The target is a DUF3892 domain-containing protein from a Betaproteobacteria bacterium.

Target sequence: MSARRIKAVRTRRLKGNEEVTHLGEGPGSGYRWLSVREVIRAIEAGERFYIEAGSESLLLSVQKASDGRKSLAVGFEPSAELLLTLPRDPG

Starting nanobody, numbered sequentially along the chain: QVQLQESGGGLVEAGGSLRLSCLGSGLTFSVDNMGWFRQAPGKEREFVASINSLFDVTNYADSVKGRFTISRDNAKNTVYLQMSSLKPEDTAVYYCAGYFGREGVVWGQGTQVTVSS

Here is the predicted structure of the unmutated complex.
């Protein structure tokens, strides 16, 4: 069983908060960038994504708010905050 | 749709043991990360233990290390938490949880563990 590793993020400030907009994957020094929406659709199609946080490998999952809005979650956290521990776009 | 149900909670004297069970239902036992959390009255929910079969890793909170053991029975679609040397501080509602790709993070309803002194 294979999973796709997320190594970096792109973010934007929204109302003073940093919000992840894209997730970077792939081998080597270049990343293939996926929007949050693209990652959500891929997870719903059966693809698996993970990050490494310290010594742990944590899978990404999709959460759905009561109003139907979808977002990413990491491991058992009810949010994507752990994605903010990843490097930003190097360049 | 995946559902999780805990069992095995109850009242036990300090120094005693309990085994909690978490039965998963649905078609997604291929889920790779399951865990136990607990919440005492007036406190935030805290991590207790996890088992990750994708990476063959178990993790424990420092407060339970050496006393609690998480395990999994794939044939029964069940995760266990064996609790030993229980202390009054372990009193809490214990929740099992898992994350299941498209289903997201799924929580059980909780089972009460009360450790009397």
């Amino acid at each position: 069983m294979s999973a796709r590793r997320i190594k970096a993020v792109r973010t934007r400030r929204l109302k003073g908060n940093e919000e992840v907009t894209h997730l970077g994957e792939g081998p080597g020094s270049g990343y293939r960038w996926l929007s949050v929406r693209e990652v959500i659709r891929a997870i719903e199609a059966g693809e698996r994504f993970y990050i490494e946080a310290g010594s742990e490998s944590l899978l990404l999952s999709v959460q759905k708010a009561s109003d139907g809005r979808k977002s990413l979650a990491v491991g058992f956290e009810p949010s994507a905050e752990l994605l903010l521990t990843l490097p930003r776009d190097p360049g | 749709q995946v559902q999780l149900q805990e069992s095995g909670g109850g009242l036990v004297e300090a120094g005693g043991s309990l085994r909690l069970s978490c039965l998963g239902s649905g078609l997604t036992f291929s889920v790779d990360n399951m865990g136990w959390f607990r919440q005492a009255p007036g406190k935030e929910r805290e991590f207790v233990a996890s088992i990750n079969s994708l990476f063959d890793v178990t993790n424990y909170a420092d407060s339970v290390k050496g006393r609690f053991t998480i395990s999994r029975d794939n044939a029964k679609n069940t995760v266990y938490l064996q609790m030993s040397s229980l202390k009054p501080e372990d009193t809490a509602v214990y929740y099992c949880a898992g994350y299941f790709g498209r289903e997201g993070v799924v929580w059980g309803q909780g089972t009460q563990v009360t450790v009397s002194s």

Every structure and binding change described here is a computer prediction, not an experimental observation.

We begin with S30P/D32R in the nanobody's CDR1, joined by Y99T in CDR3. This mutant ranks worse than the starting design. The model cannot place either reliably on the target, so we have no contacts to explain why.

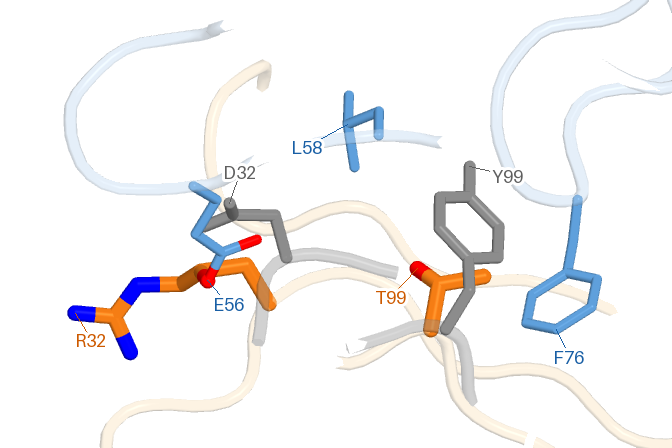
Y99T and D32R near target Glu56, Leu58 and Phe76, with the old binder laid onto the new pose; old side chains are gray, new ones orange and target residues blue. These views use one predicted model apiece and draw its polar contacts as dashes; the text counts only contacts that most of the models share.

A97W, at the base of CDR3, comes out behind in the prediction. A methyl group gives way to a large indole ring, and the docking stays uncertain.

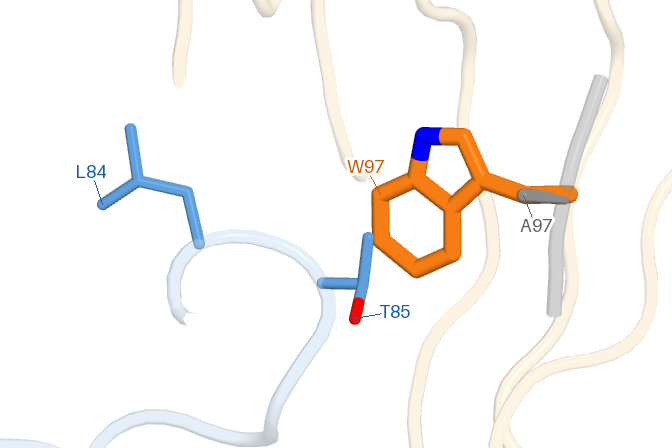
A97W near target Leu84 and Thr85, with the old binder laid onto the new pose.

A97M is also predicted to impair binding. Methionine is more flexible than tryptophan, yet no dependable pose emerges. Perhaps this position has little room.

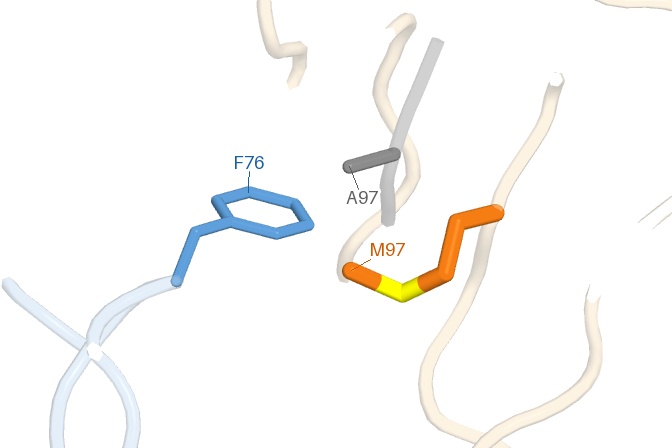
A97M beside target Phe76.

D32Y, in CDR1, is inferior by the score. It trades a negative charge for an aromatic ring, but the placement is still too doubtful to interpret.

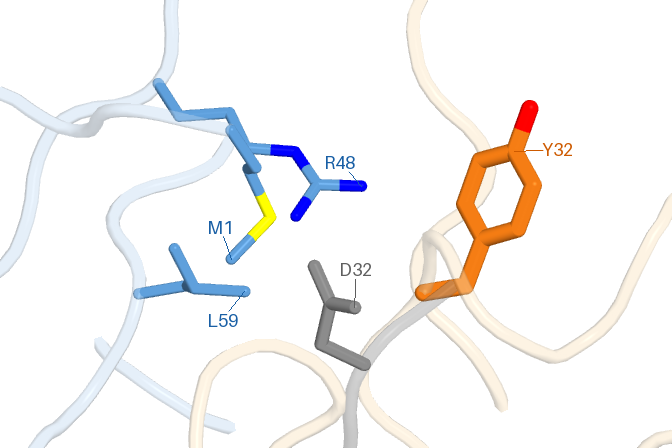
D32Y with target Met1, Arg48 and Leu59.

G101A, in CDR3, comes out ahead in the prediction and becomes the best design so far. We now have a credible complex, in which the backbone of Ala101 hydrogen-bonds to the backbone of Val62, in a target strand. Alanine allows fewer conformations than glycine, so it may hold the loop in a shape suited to that pairing.

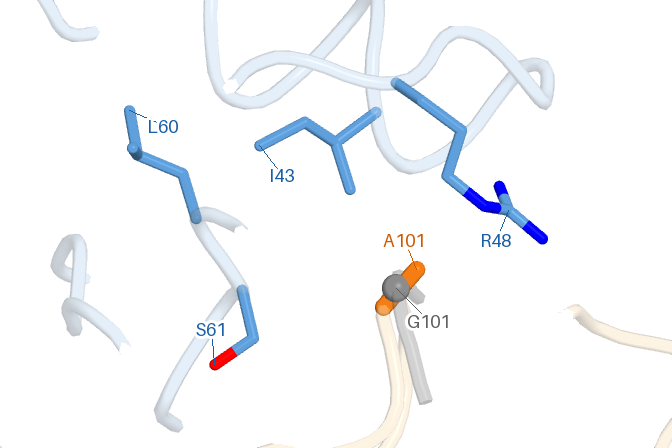
G101A with target Ile43, Arg48, Leu60 and Ser61.

S30D, in CDR1, ranks about level with that design. Ser30 only grazes target Arg48, whereas the aspartate rests against it and forms a salt bridge. Meanwhile, binder Asn52 loses its hydrogen bond to the backbone of target Ser57. The gain and loss may cancel, and we keep serine.

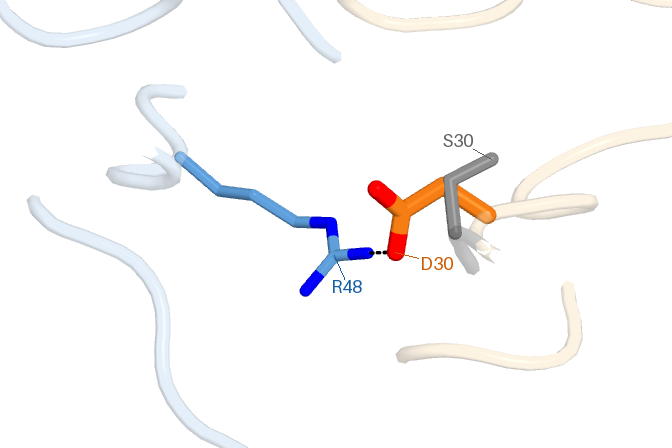
S30D beside target Arg48.

Y99V, in CDR3, is predicted to improve binding greatly, and we carry it forward. Tyr99 lies against target Leu59, Gly75 and Phe76. Valine gives up Leu59 but keeps the others, and binder Asn33 and Ser50 now reach Phe76 too. The compact side chain probably lets this target loop settle more closely against the nanobody.

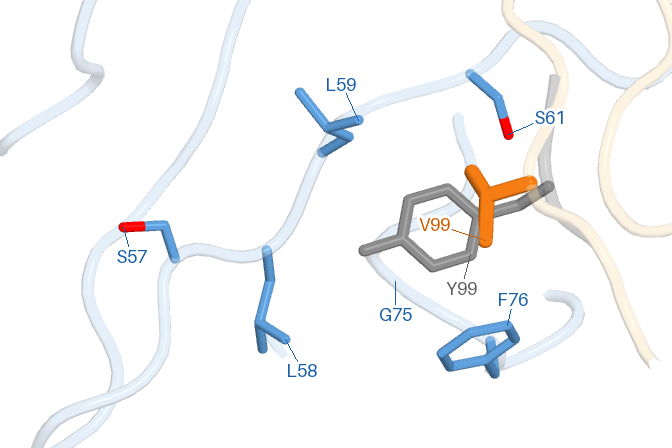
Y99V with target Leu59, Gly75, Phe76 and their neighbors.

S50M/G98L/G104V, spanning CDR2 and CDR3, ranks far worse. Before the change, Ser50 sits against target Phe76, Gly98 brushes it, and Gly104 makes a backbone hydrogen bond with target Val62. Afterward, there is no reliable pose. All three substitutions add bulk, which suggests crowding, but we cannot single one out.

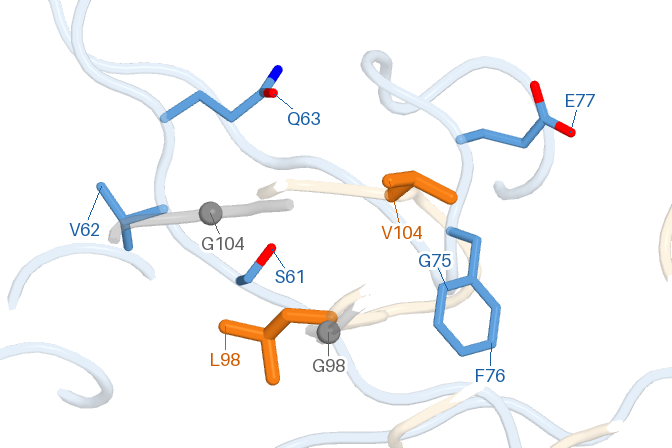
G104V and G98L near target Val62, Gly75 and Phe76, with the mutant laid onto the earlier design's pose.

With V99G, the nanobody is much less likely to bind, by the model. Valine's packing against target Gly75 and Phe76 dwindles to a faint touch, and binder Arg102 loses contact with Glu44 in the target's helix. Position 99 seems to need enough side chain to fill the space, though less than tyrosine brings.

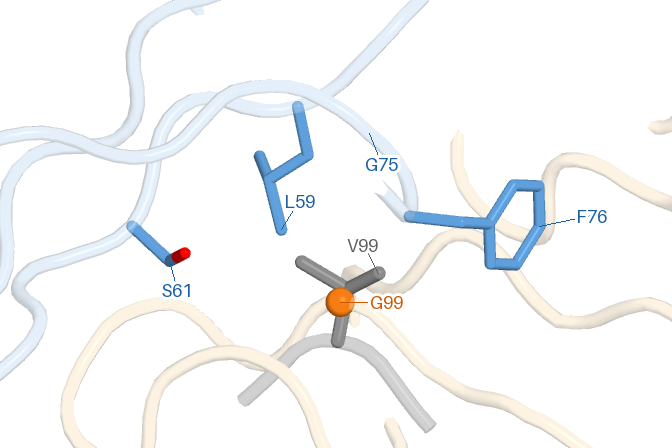
V99G with target Leu59, Ser61, Gly75 and Phe76.

G35S, at the end of CDR1, falls far behind in the prediction. Serine presses on target Phe76, which glycine hardly reaches. But binder Asn33 and Ser50 lose that ring, and Gly104 loses its backbone bond to target Val62. Even a small side chain here appears to take up space that Phe76 needs.

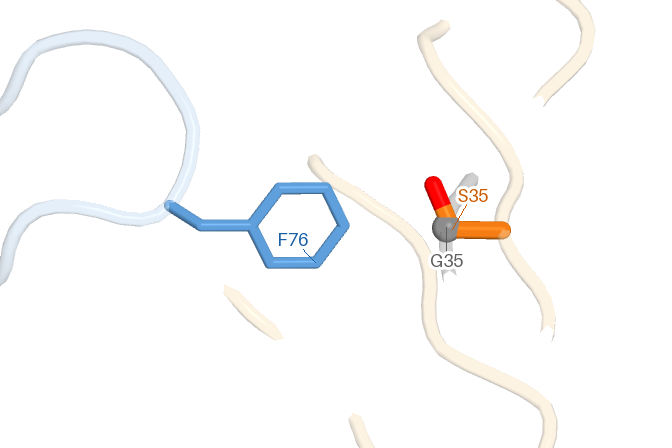
G35S beside target Phe76.

G35I/S50Y/A101Y is far inferior by the score. It enlarges positions 35 and 50, both next to target Phe76, and position 101, which pairs with target Val62. The model no longer finds a convincing complex. Crowding is plausible again, although the individual effects cannot be separated.

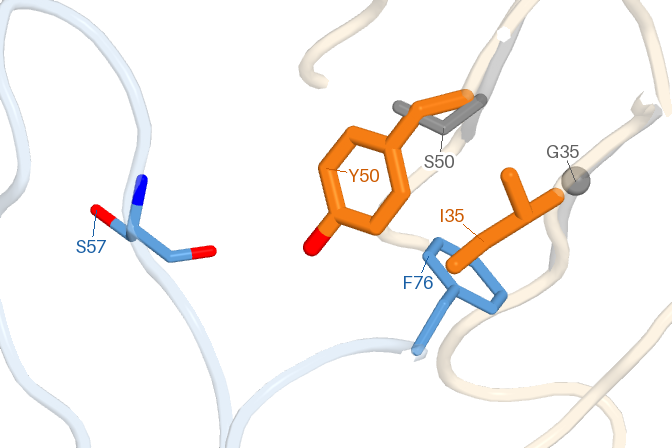
S50Y and G35I near target Ser57 and Phe76, with the mutant laid onto the earlier design's pose.

N33Q, in CDR1, ranks better and gives us a new best design so far. Like asparagine, glutamine lies against target Phe76, but it also hydrogen-bonds to the backbone of target Leu59. The extra methylene presumably brings the amide within reach of that strand.

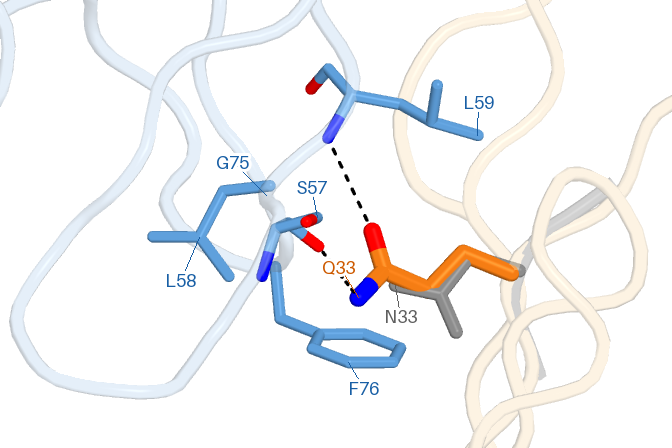
N33Q with target Ser57, Leu59 and Phe76.

V31L, also in CDR1, leaves predicted binding essentially unchanged and is not kept. Neither residue makes a lasting contact with the target. Binder Leu54 gains a contact with target Leu59, without evident benefit.

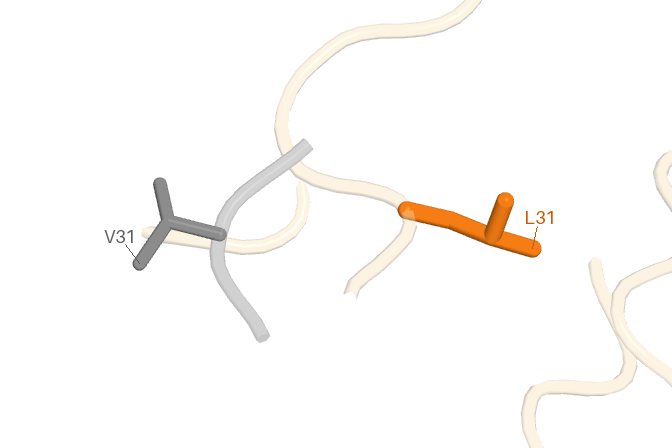
V31L, with the old binder laid onto the new pose and no target residue close enough to draw.

L54W/N59L/V105T, across CDR2 and CDR3, is predicted to impair binding. Binder Leu54 touches target Met1 and Ala3, while tryptophan touches Ser2, Ala3 and Arg48. Binder Asn59 skims target Ser55 and Glu56, while leucine lies against Glu56. Thr105 keeps valine's contact with target Phe76 and adds hydrogen bonds to the backbone of Gly75 and Phe76. These apparent gains do not explain the result, though a hydrophobic leucine beside a carboxylate could carry a cost.

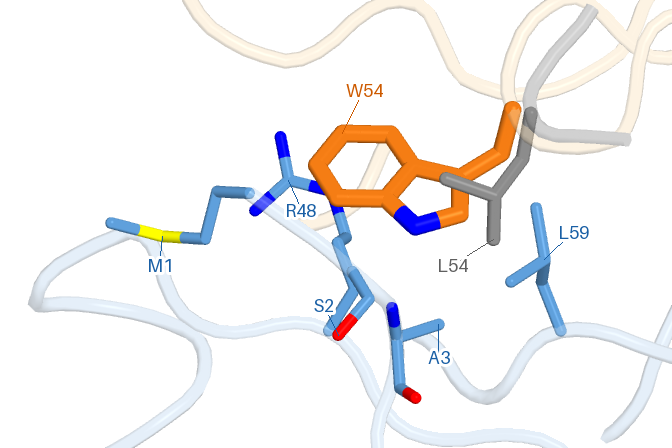
L54W with target Met1, Ser2, Ala3, Arg48 and Leu59.

G35L ranks far worse than the best design so far. Leucine makes firmer contact with target Phe76 than glycine does, but binder Gln33 and Ser50 lose theirs, and the backbone bond from Gly104 to target Val62 disappears. A polar serine and a hydrophobic leucine thus cause the same disruption, which points to size as the problem.

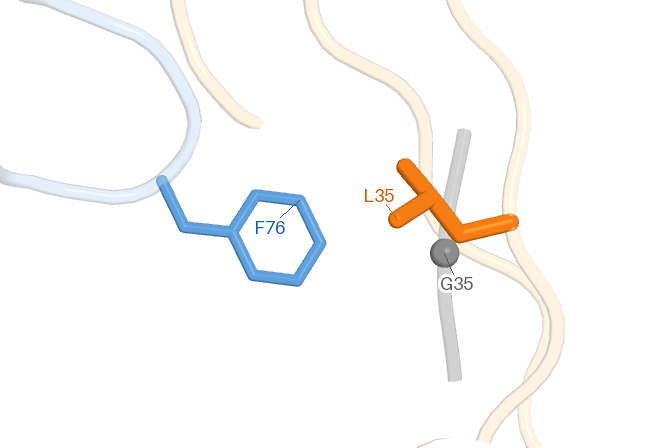
G35L beside target Phe76.

V31P is superior by the score, and we carry it forward. Like valine, proline has no persistent target contact. Binder Leu54 gains target Leu59, but it does so with V31L as well, so the contacts do not explain the difference. Proline may help by restricting the CDR1 backbone.

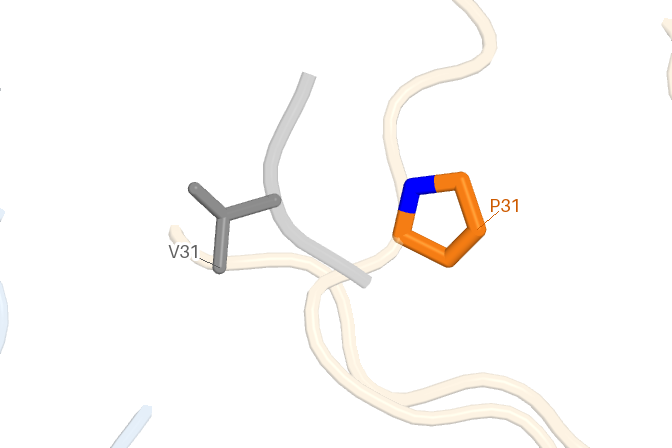
V31P, with the old binder laid onto the new pose and no target residue near enough to show.

F29S, in the same loop, makes little difference to the ranking. Neither side chain engages the target consistently, which fits that result, and Phe29 stays.

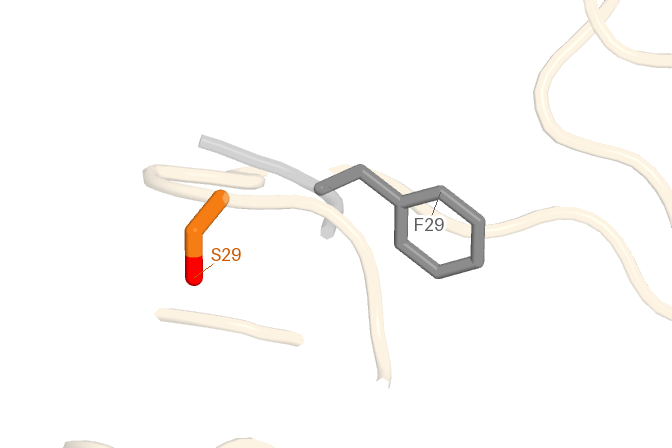
F29S, with the old binder laid onto the new pose and no target residue in drawing range.

S53I/V57T/V105P is more likely to bind, by the model, and becomes the best design so far. CDR2 positions 53 and 57 have no steady target contact before or after. In CDR3, Val105 touches only target Phe76, whereas proline also lies against Ala73, Glu77 and Pro78. Elsewhere, binder Gln33 gains a hydrogen bond to the backbone of target Ser57, Phe55 meets target Ala3, and Asn59 hydrogen-bonds to target Glu56. Proline's broader fit is an attractive explanation, but the credit belongs to the set.

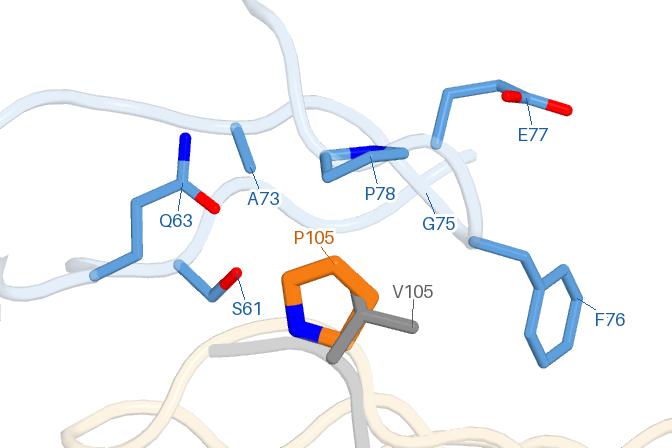
V105P with target Ala73, Phe76, Glu77, Pro78 and their neighbors.

F55Y/N59L/A97D, in CDR2 and CDR3, comes out far behind in the prediction. Beforehand, binder Phe55 nestles against target Ala3, Tyr50 and Ser57, Asn59 hydrogen-bonds to target Glu56, and Ala97 touches target Phe76. The mutant has no trustworthy pose. A charge buried beside Phe76 could be costly, as could the loss of asparagine's amide, but neither is tested alone.

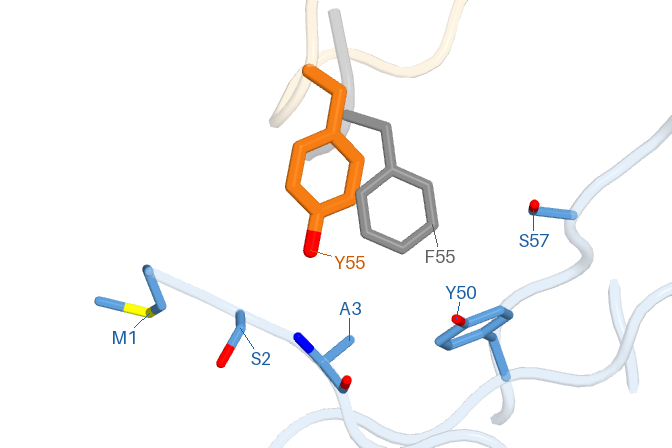
F55Y near target Ala3, Tyr50 and Ser57, with the mutant laid onto the earlier design's pose.

The best design overall is therefore V31P/N33Q/S53I/V57T/Y99V/G101A/V105P. It ranks far better than the start, and its modelled interface is confident.

Final sequence: QVQLQESGGGLVEAGGSLRLSCLGSGLTFSPDQMGWFRQAPGKEREFVASINILFDTTNYADSVKGRFTISRDNAKNTVYLQMSSLKPEDTAVYYCAGVFAREGPVWGQGTQVTVSS

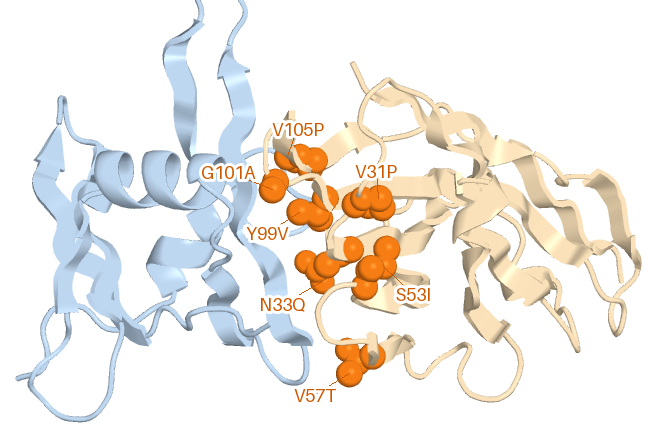
The whole final complex, with the target pale blue, the binder pale orange and side chains that differ from the start as orange spheres.

So what does this target want? Above all, the predictions favor a close-fitting pocket for its Phe76, lined by binder Gln33, Ser50, Ala97, Val99 and Pro105, together with framework Phe37 and Trp107. Position 99 does best with a compact hydrophobic side chain, and position 35 with glycine.

They also favor hydrogen bonds to the target's backbone. Binder Ala101 and Gly104 pair with Val62, the amide of Gln33 reaches Ser57 and Leu59, Asn52 reaches Ser57, Arg102 reaches Glu44, and Trp107 reaches Phe76. Around this core, binder Asp32 forms a salt bridge with target Arg48, and Asn59 offers a polar partner to target Glu56. Hydrophobic Leu54 covers target Arg48 and Leu59, and Phe55 covers Ala3 and Tyr50. Proline at binder position 31 seems to help indirectly.

The predictions argue against adding a side chain at binder position 35, stripping it from 99, or putting bulk or charge among the small residues around target Phe76. A new contact is worth judging by what happens to the rest of the interface.